Talking Through a Minibinder Against a GAF Domain

The target is a GAF domain-containing protein from leotiomyceta, possibly one domain of a longer chain.

Target sequence: MVHADASNFADGITKEDAYEQVLWQAEGLITDQRNWVCNLSNAASLLWHAYKSLESPSKDVNWAGFYVLDKSSQDPQLILGPFQGKVACQTIKFGKGVCGAAAATQETQLVRDVEEFPGHIACDGDSKSEIVVPIVVAQDDGSKKLVAIIDIDCAELNGFDEVDKAHLEQLAALLAKSCDW

Starting minibinder, our baseline: MVKAKLRLIGAGYPYLSDAQKLIARAALRRVKADGRLSARSRRNLRLIVAWLAKNNRDFRRRYRRFRRRYPDDDQ

Co-folded model of the target and the binder:
Amino acid sequence: MVHADASNFADGITKEDAYEQVLWQAEGLITDQRNWVCNLSNAASLLWHAYKSLESPSKDVNWAGFYVLDKSSQDPQLILGPFQGKVACQTIKFGKGVCGAAAATQETQLVRDVEEFPGHIACDGDSKSEIVVPIVVAQDDGSKKLVAIIDIDCAELNGFDEVDKAHLEQLAALLAKSCDW
Amino acid sequence: MVKAKLRLIGAGYPYLSDAQKLIARAALRRVKADGRLSARSRRNLRLIVAWLAKNNRDFRRRYRRFRRRYPDDDQ
Repeated sequence: MVHADASNFADGITKEDAYEQVLWQAEGLITDQRNWVCNLSNAASLLWHAYKSLESPSKDVNWAGFYVLDKSSQDPQLILGPFQGKVACQTIKFGKGVCGAAAATQETQLVRDVEEFPGHIACDGDSKSEIVVPIVVAQDDGSKKLVAIIDIDCAELNGFDEVDKAHLEQLAALLAKSCDW
Repeated sequence: MVKAKLRLIGAGYPYLSDAQKLIARAALRRVKADGRLSARSRRNLRLIVAWLAKNNRDFRRRYRRFRRRYPDDDQ
């Protein structure tokens, strides 16, 4: 490929190496930058281009981005943050769908087949698999506060595995400590 | 200091030429595998940083901050 995407990641790159490049570039970009709009926008772009550099099913990622805690809402919910892909659900209630489950449990949701997830809410009917990783910050009292989620959807089954989980959890931790929320 | 310099280059990566991107990615892979770089690879990274600092205003500001944190790093 002679386009800018090919020049960002090597042809034939493995998923592990693509994620290591994502984390490397993200660590550089967030240094001395605490604005979450800036940092999440860059992270979404890095994730998008990383997946588009891989083979199927990873190449069939059709959405990659973030939802953030909706500070204007009286009830616990997330609102659409920076992303790559088609327009998506604007808000997500805690506990509802894959994203809401990640928010409510503060645990990664790795979903091989969204049709097998109880209560799945389809923002895009083409998505078949999904991974959602919570971004949490430690509070002064030792509790954890959910501030955002990483959400990535794939148009094929089994788009995500333990490699995605491990590296996205590293990215979540990096973003949690590097942004003013 | 190698890890910190690679992190600095990561911030400038989108501005690099294709040839410079190849050098940077190879250095990252080498540090992952061996924990260090050859003298030639270290020289190539110094040239990349110098080029970025000369040609990119945003990177120059990052470079000054890096220099304050690592004043003894060979450039």

Everything here, structures and outcomes alike, is computed by a structural model, not measured: likely, but unverified.

1. We begin with L28H, in the binder's second helix. The interface score for this replacement is likely better than the baseline's. Leucine 28 rests against W24, a tryptophan on a target helix, and histidine keeps that contact. Perhaps an aromatic, partly polar ring simply suits a tryptophan neighbor better than a plain greasy chain does. L28H becomes the new baseline.

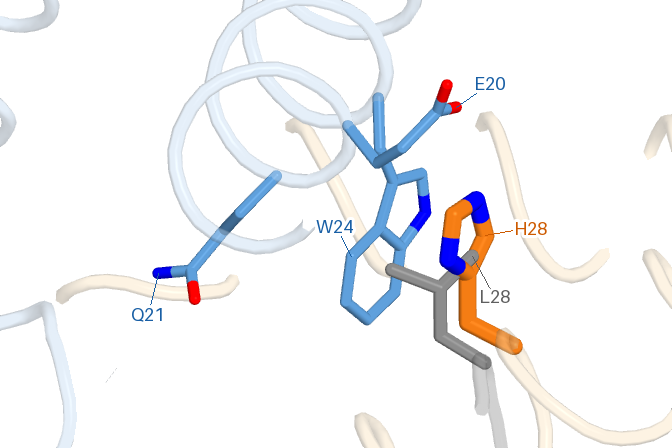
Close-up of L28H, with the old side chain in gray, the new one in orange and target residues E20, Q21 and W24 in blue. In every panel, a dashed line is a polar contact in that particular model; the text goes by what most predictions agree on, which may be fewer bonds.

2. The next candidate carries two replacements, A11F/R25I. With both in place, the binder is predicted to hold the target far more loosely. In the baseline, A11 on helix 1 sits against the target's G28 and L29, while R25 on helix 2 has only light contact with N8, A10, Q21 and W24. The model can't settle on a placement for the new pair, so there are no new contacts to read. Phenylalanine may be too bulky for alanine's place, but the two changes are not separated. The baseline stays.

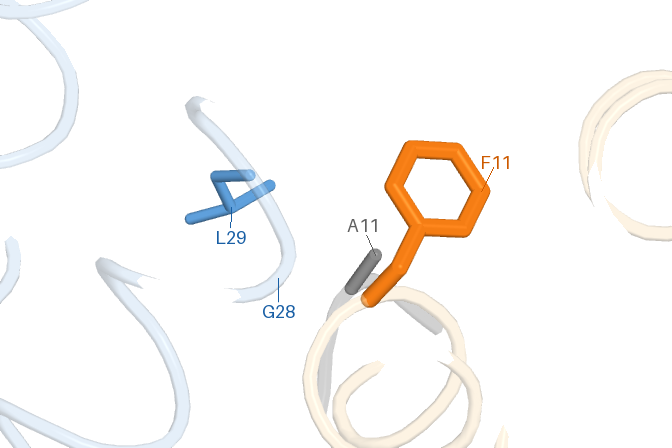
Close-up of A11F, with target residues G28 and L29.

3. Now P14L, on helix 1. Our model estimates that it leaves binding about unchanged. Proline 14 only grazes the target's Q25. Leucine reaches N8 instead, and the binder's K21 picks up a hydrogen bond to the backbone of S7. Those look like gains, yet the prediction doesn't move, possibly because a greasy side chain gets little from a polar asparagine. We keep the baseline.

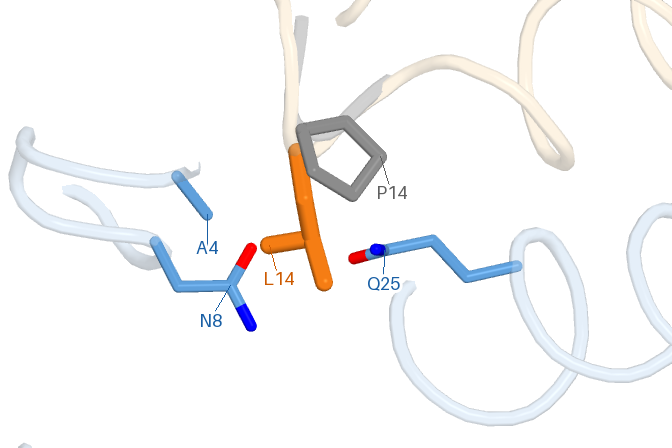
Close-up of P14L, with target residues A4, N8 and Q25.

4. Consider R29K, on helix 2, which tends to leave predicted binding about where it was. Arginine 29 has no lasting contact with the target in the baseline, whereas lysine forms a salt bridge with D17. Opposite charges should attract, but one such pair at a surface may add little overall. The baseline stands.

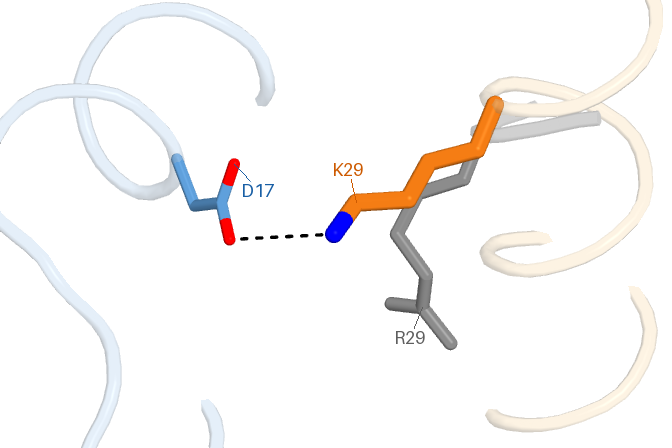
Close-up of R29K, with target residue D17.

5. L6I/A11G puts two replacements on helix 1. It yields a binder that, by prediction, grips the target less firmly than the baseline. Position 6 keeps its backbone hydrogen bond to W24, and isoleucine even adds side-chain contact with that tryptophan. At position 11, alanine's contact with G28 and L29 thins to a faint touch once glycine is there. Losing that small side chain is a plausible cause, though the pair leaves it unproven. The baseline is unchanged.

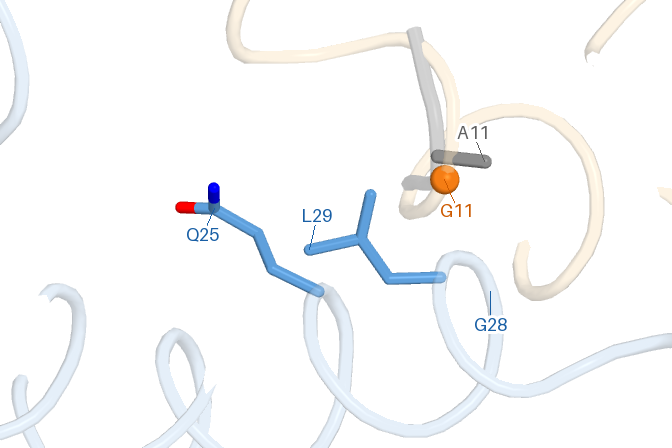
Close-up of A11G, with target residues Q25, G28 and L29.

6. Over to helix 4, and R62S. In shorthand: mutant R62S, reference the baseline, predicted far worse. Arginine 62 hydrogen-bonds through its side chain to the backbone of the target's G28 and L29. Serine makes no lasting contact, and A11 loses its hold on L29 as well. Serine is polar but short, so it probably can't reach what arginine reaches. We return to the baseline.

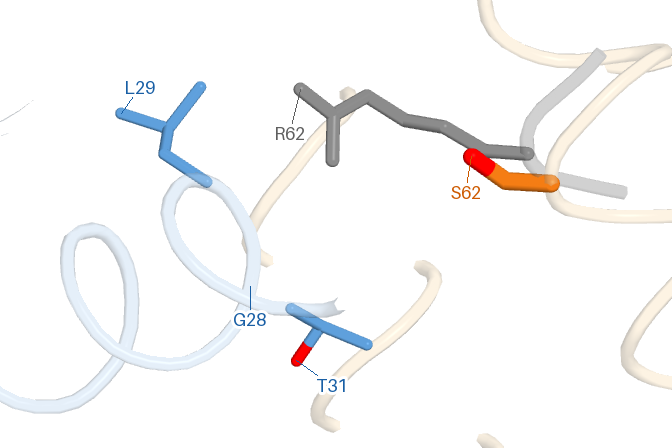
Close-up of R62S, with target residues G28, L29 and T31.

7. The same position again, this time R62G. The interface score for this candidate is likely worse than the baseline's. The hydrogen bonds to the G28 and L29 backbone vanish here too, as expected when glycine brings no side chain to make them. The predicted drop is smaller than with serine, and the contacts don't tell us why. The baseline holds.

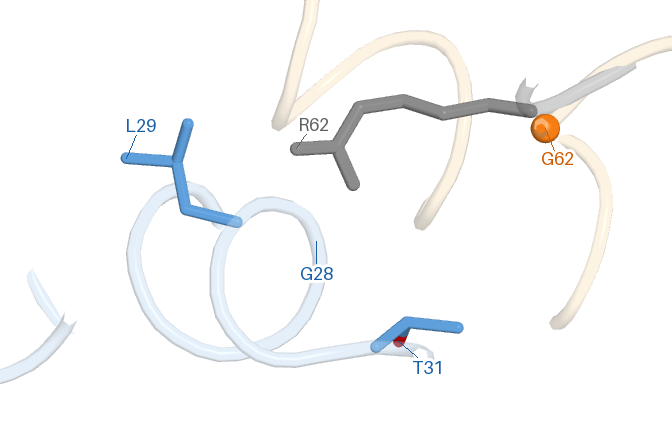
Close-up of R62G, with target residues G28, L29 and T31.

8. Back to helix 1 for A11M, a single replacement. After it, the binder is predicted to hold the target more loosely. That is awkward to explain from contacts alone: methionine still touches G28 and L29, the binder's I9 gains contact with W24, and R62 gains a hydrogen bond to the backbone of T31. One possibility is that the longer side chain costs something to accommodate, a cost that a contact list would not show. The baseline remains.

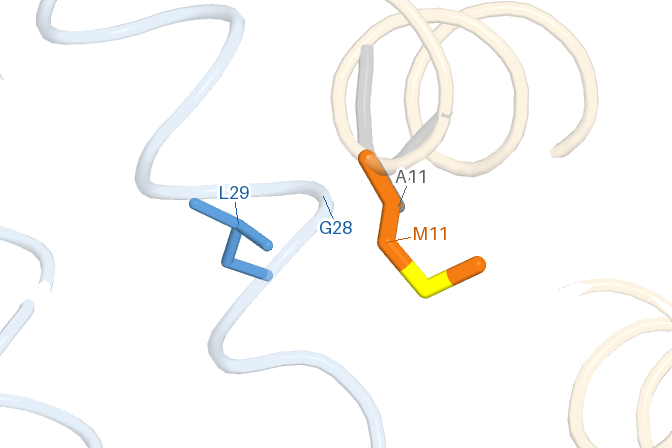
Close-up of A11M, with target residues G28 and L29.

9. Next is K32R, on helix 2. Our model estimates that it makes about no difference to binding. Lysine 32 lies against the target's E20, and arginine does the same while adding a salt bridge. Both side chains are positively charged, which may be most of what an acidic neighbor asks for. The baseline is kept.

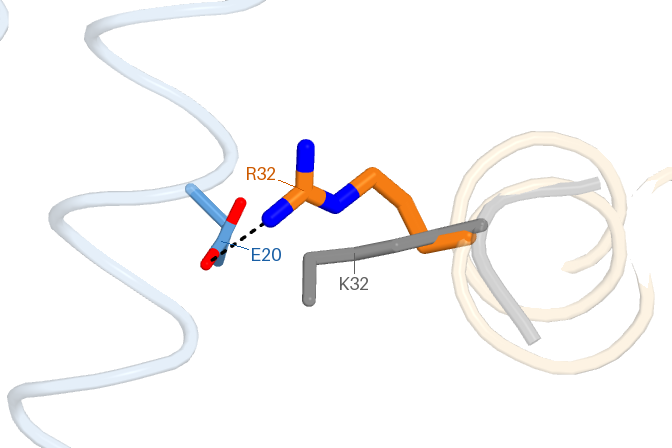
Close-up of K32R, with target residue E20.

10. Consider Y13Q/K21E, one replacement on each of the first two helices. Together they tend to worsen predicted binding by a wide margin. Tyrosine 13 lies against Q21, W24 and Q25, and K21 lightly touches A6, S7 and N8. With both changed, the model finds no placement it trusts. Glutamine lacks the aromatic ring that tyrosine offers W24, and glutamate reverses lysine's charge; either could matter, and this candidate can't say which. The baseline survives.

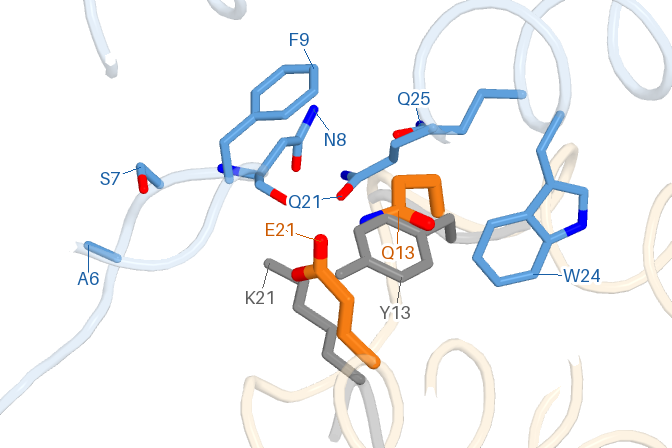
Close-up of Y13Q and K21E laid onto the earlier design's pose, with target residues A6, S7, N8, F9, Q21, W24 and Q25.

11. Position 14 returns with P14Q. It yields a binder that, by prediction, grips the target more firmly than the baseline. The local change is modest: glutamine, like proline, has only slight contact with Q25. Elsewhere, R62 now rests against L29. A polar side chain may be more at ease beside polar Q25, but contacts this thin don't really account for the gain. P14Q joins L28H in the new baseline.

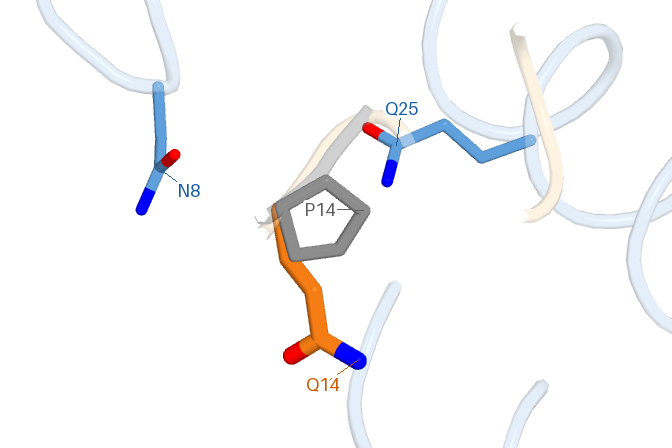
Close-up of P14Q, with target residues N8 and Q25.

12. Another pair, R7Q/K21L. In shorthand again: mutant R7Q/K21L, reference the baseline, predicted far worse. Arginine 7, on helix 1, sits against E27, while K21 contacts N8 and hydrogen-bonds to it. The altered binder has no reliable placement, so its contacts can't be read. Leucine's side chain cannot hydrogen-bond, which makes the loss at 21 a reasonable suspect, but the share owed to R7Q is unknown. The baseline stays put.

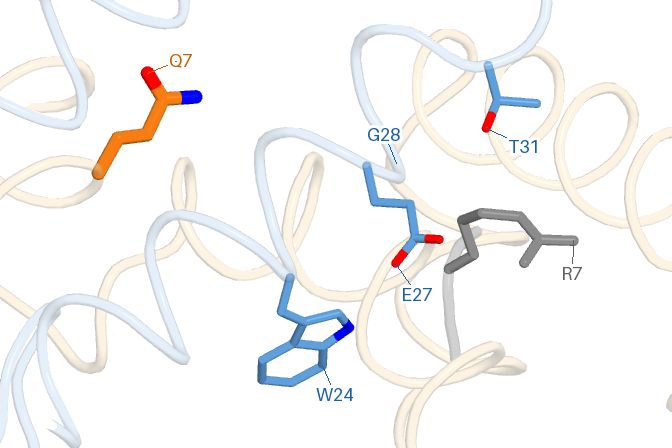
Close-up of R7Q laid onto the earlier design's pose, with target residues W24, E27, G28 and T31.

13. L6A is a single replacement on helix 1. The interface score is likely worse than the baseline's. The hydrogen bond to W24 persists, since it comes from the binder's backbone and not from the side chain. What disappears is A11's contact with L29. Alanine is smaller than leucine, and the missing greasy bulk may let this part of the helix sit less snugly. The baseline is retained.

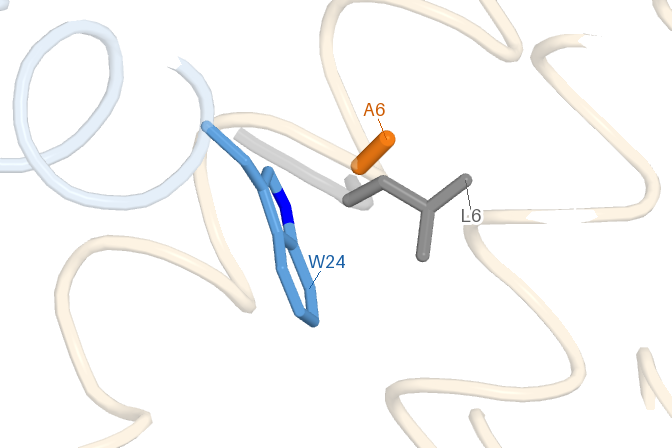
Close-up of L6A, with target residue W24.

14. V2I sits near the start of helix 1. After this replacement, the binder is predicted to bind about as before. Neither valine nor isoleucine has a lasting contact with the target, and the two are similar greasy side chains, so a flat result is unsurprising. The baseline carries on.

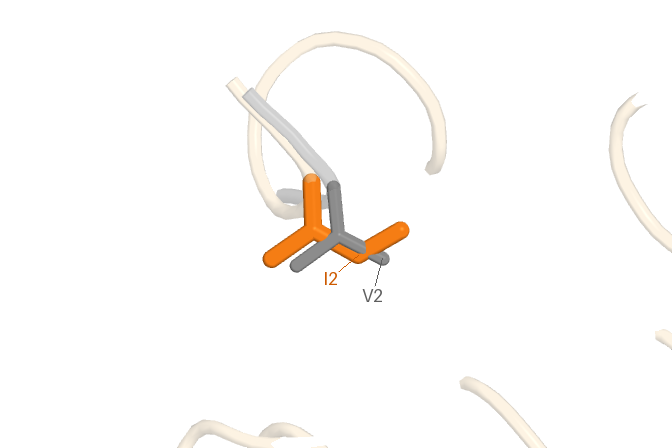
Close-up of V2I, where no target residue is close enough to be drawn.

15. The next candidate is R7L/R25W. Our model estimates that this pair improves binding. Leucine 7 keeps the contact with E27. Position 25 changes more: arginine's light touches give way to tryptophan lying against D17, E20, Q21 and W24. Around it, K21 gains a hydrogen bond to the S7 backbone, H28 one to E20, and R29 a salt bridge with D17, while A24 loses W24. The large aromatic surface at 25 is the likelier source of the gain, though the pair doesn't isolate it. R7L/R25W enters the baseline.

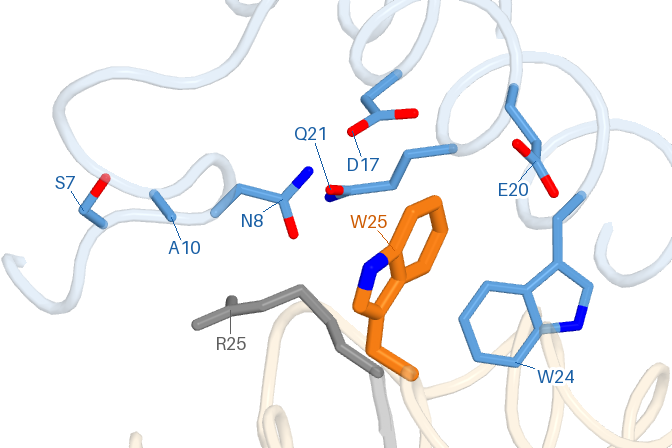
Close-up of R25W, with target residues S7, N8, A10, D17, E20, Q21 and W24.

That last candidate is the overall best. It combines L28H, P14Q, R7L and R25W, and is predicted to be far better than the starting design.

Final design: MVKAKLLLIGAGYQYLSDAQKLIAWAAHRRVKADGRLSARSRRNLRLIVAWLAKNNRDFRRRYRRFRRRYPDDDQ

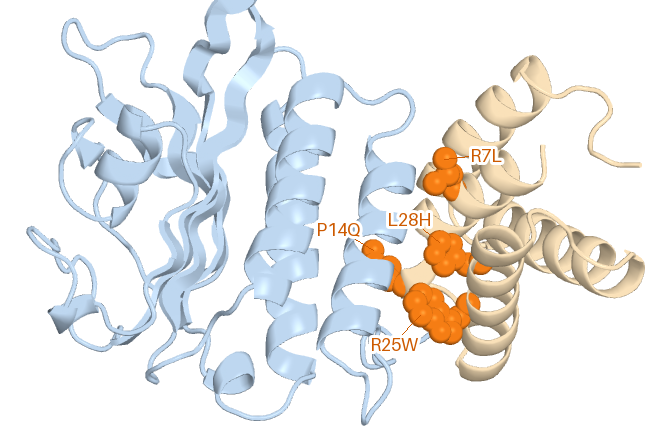
The whole final complex, with the target in pale blue, the binder in pale orange and the side chains that differ from the start as orange spheres.

So what does this target want from a binder, as far as the predictions go? Around W24, they favor rings: histidine at 28, and probably tryptophan at 25, though that one arrived together with R7L. Tyrosine at 13 looks worth keeping, but it was only changed alongside K21.

Against G28 and L29, they favor a small alanine at 11. Methionine alone is predicted to be worse, and glycine and phenylalanine both appear in losing pairs. Leucine at 6 is favored over alanine; isoleucine there was never tested alone. Arginine at 62 has the clearest case, because serine and glycine each lose its hydrogen bonds to the target's backbone and each is predicted to be worse.

The acidic residues seem to welcome positive charge. Lysine or arginine serves about equally at 32, facing E20, and at 29, near D17. R65 and R69 sit by D32 and were never varied, so keeping them is the cautious choice. Lysine at 21 also seems worth holding, since both pairs that replace it fare far worse, though neither isolates it.

At 14, glutamine is favored over proline, and leucine adds nothing. Position 7 appears to tolerate leucine, at least beside W25, and valine and isoleucine look interchangeable at position 2. The things to avoid are bulk at 11, short side chains at 62, and trusting a new contact as proof of a better binder.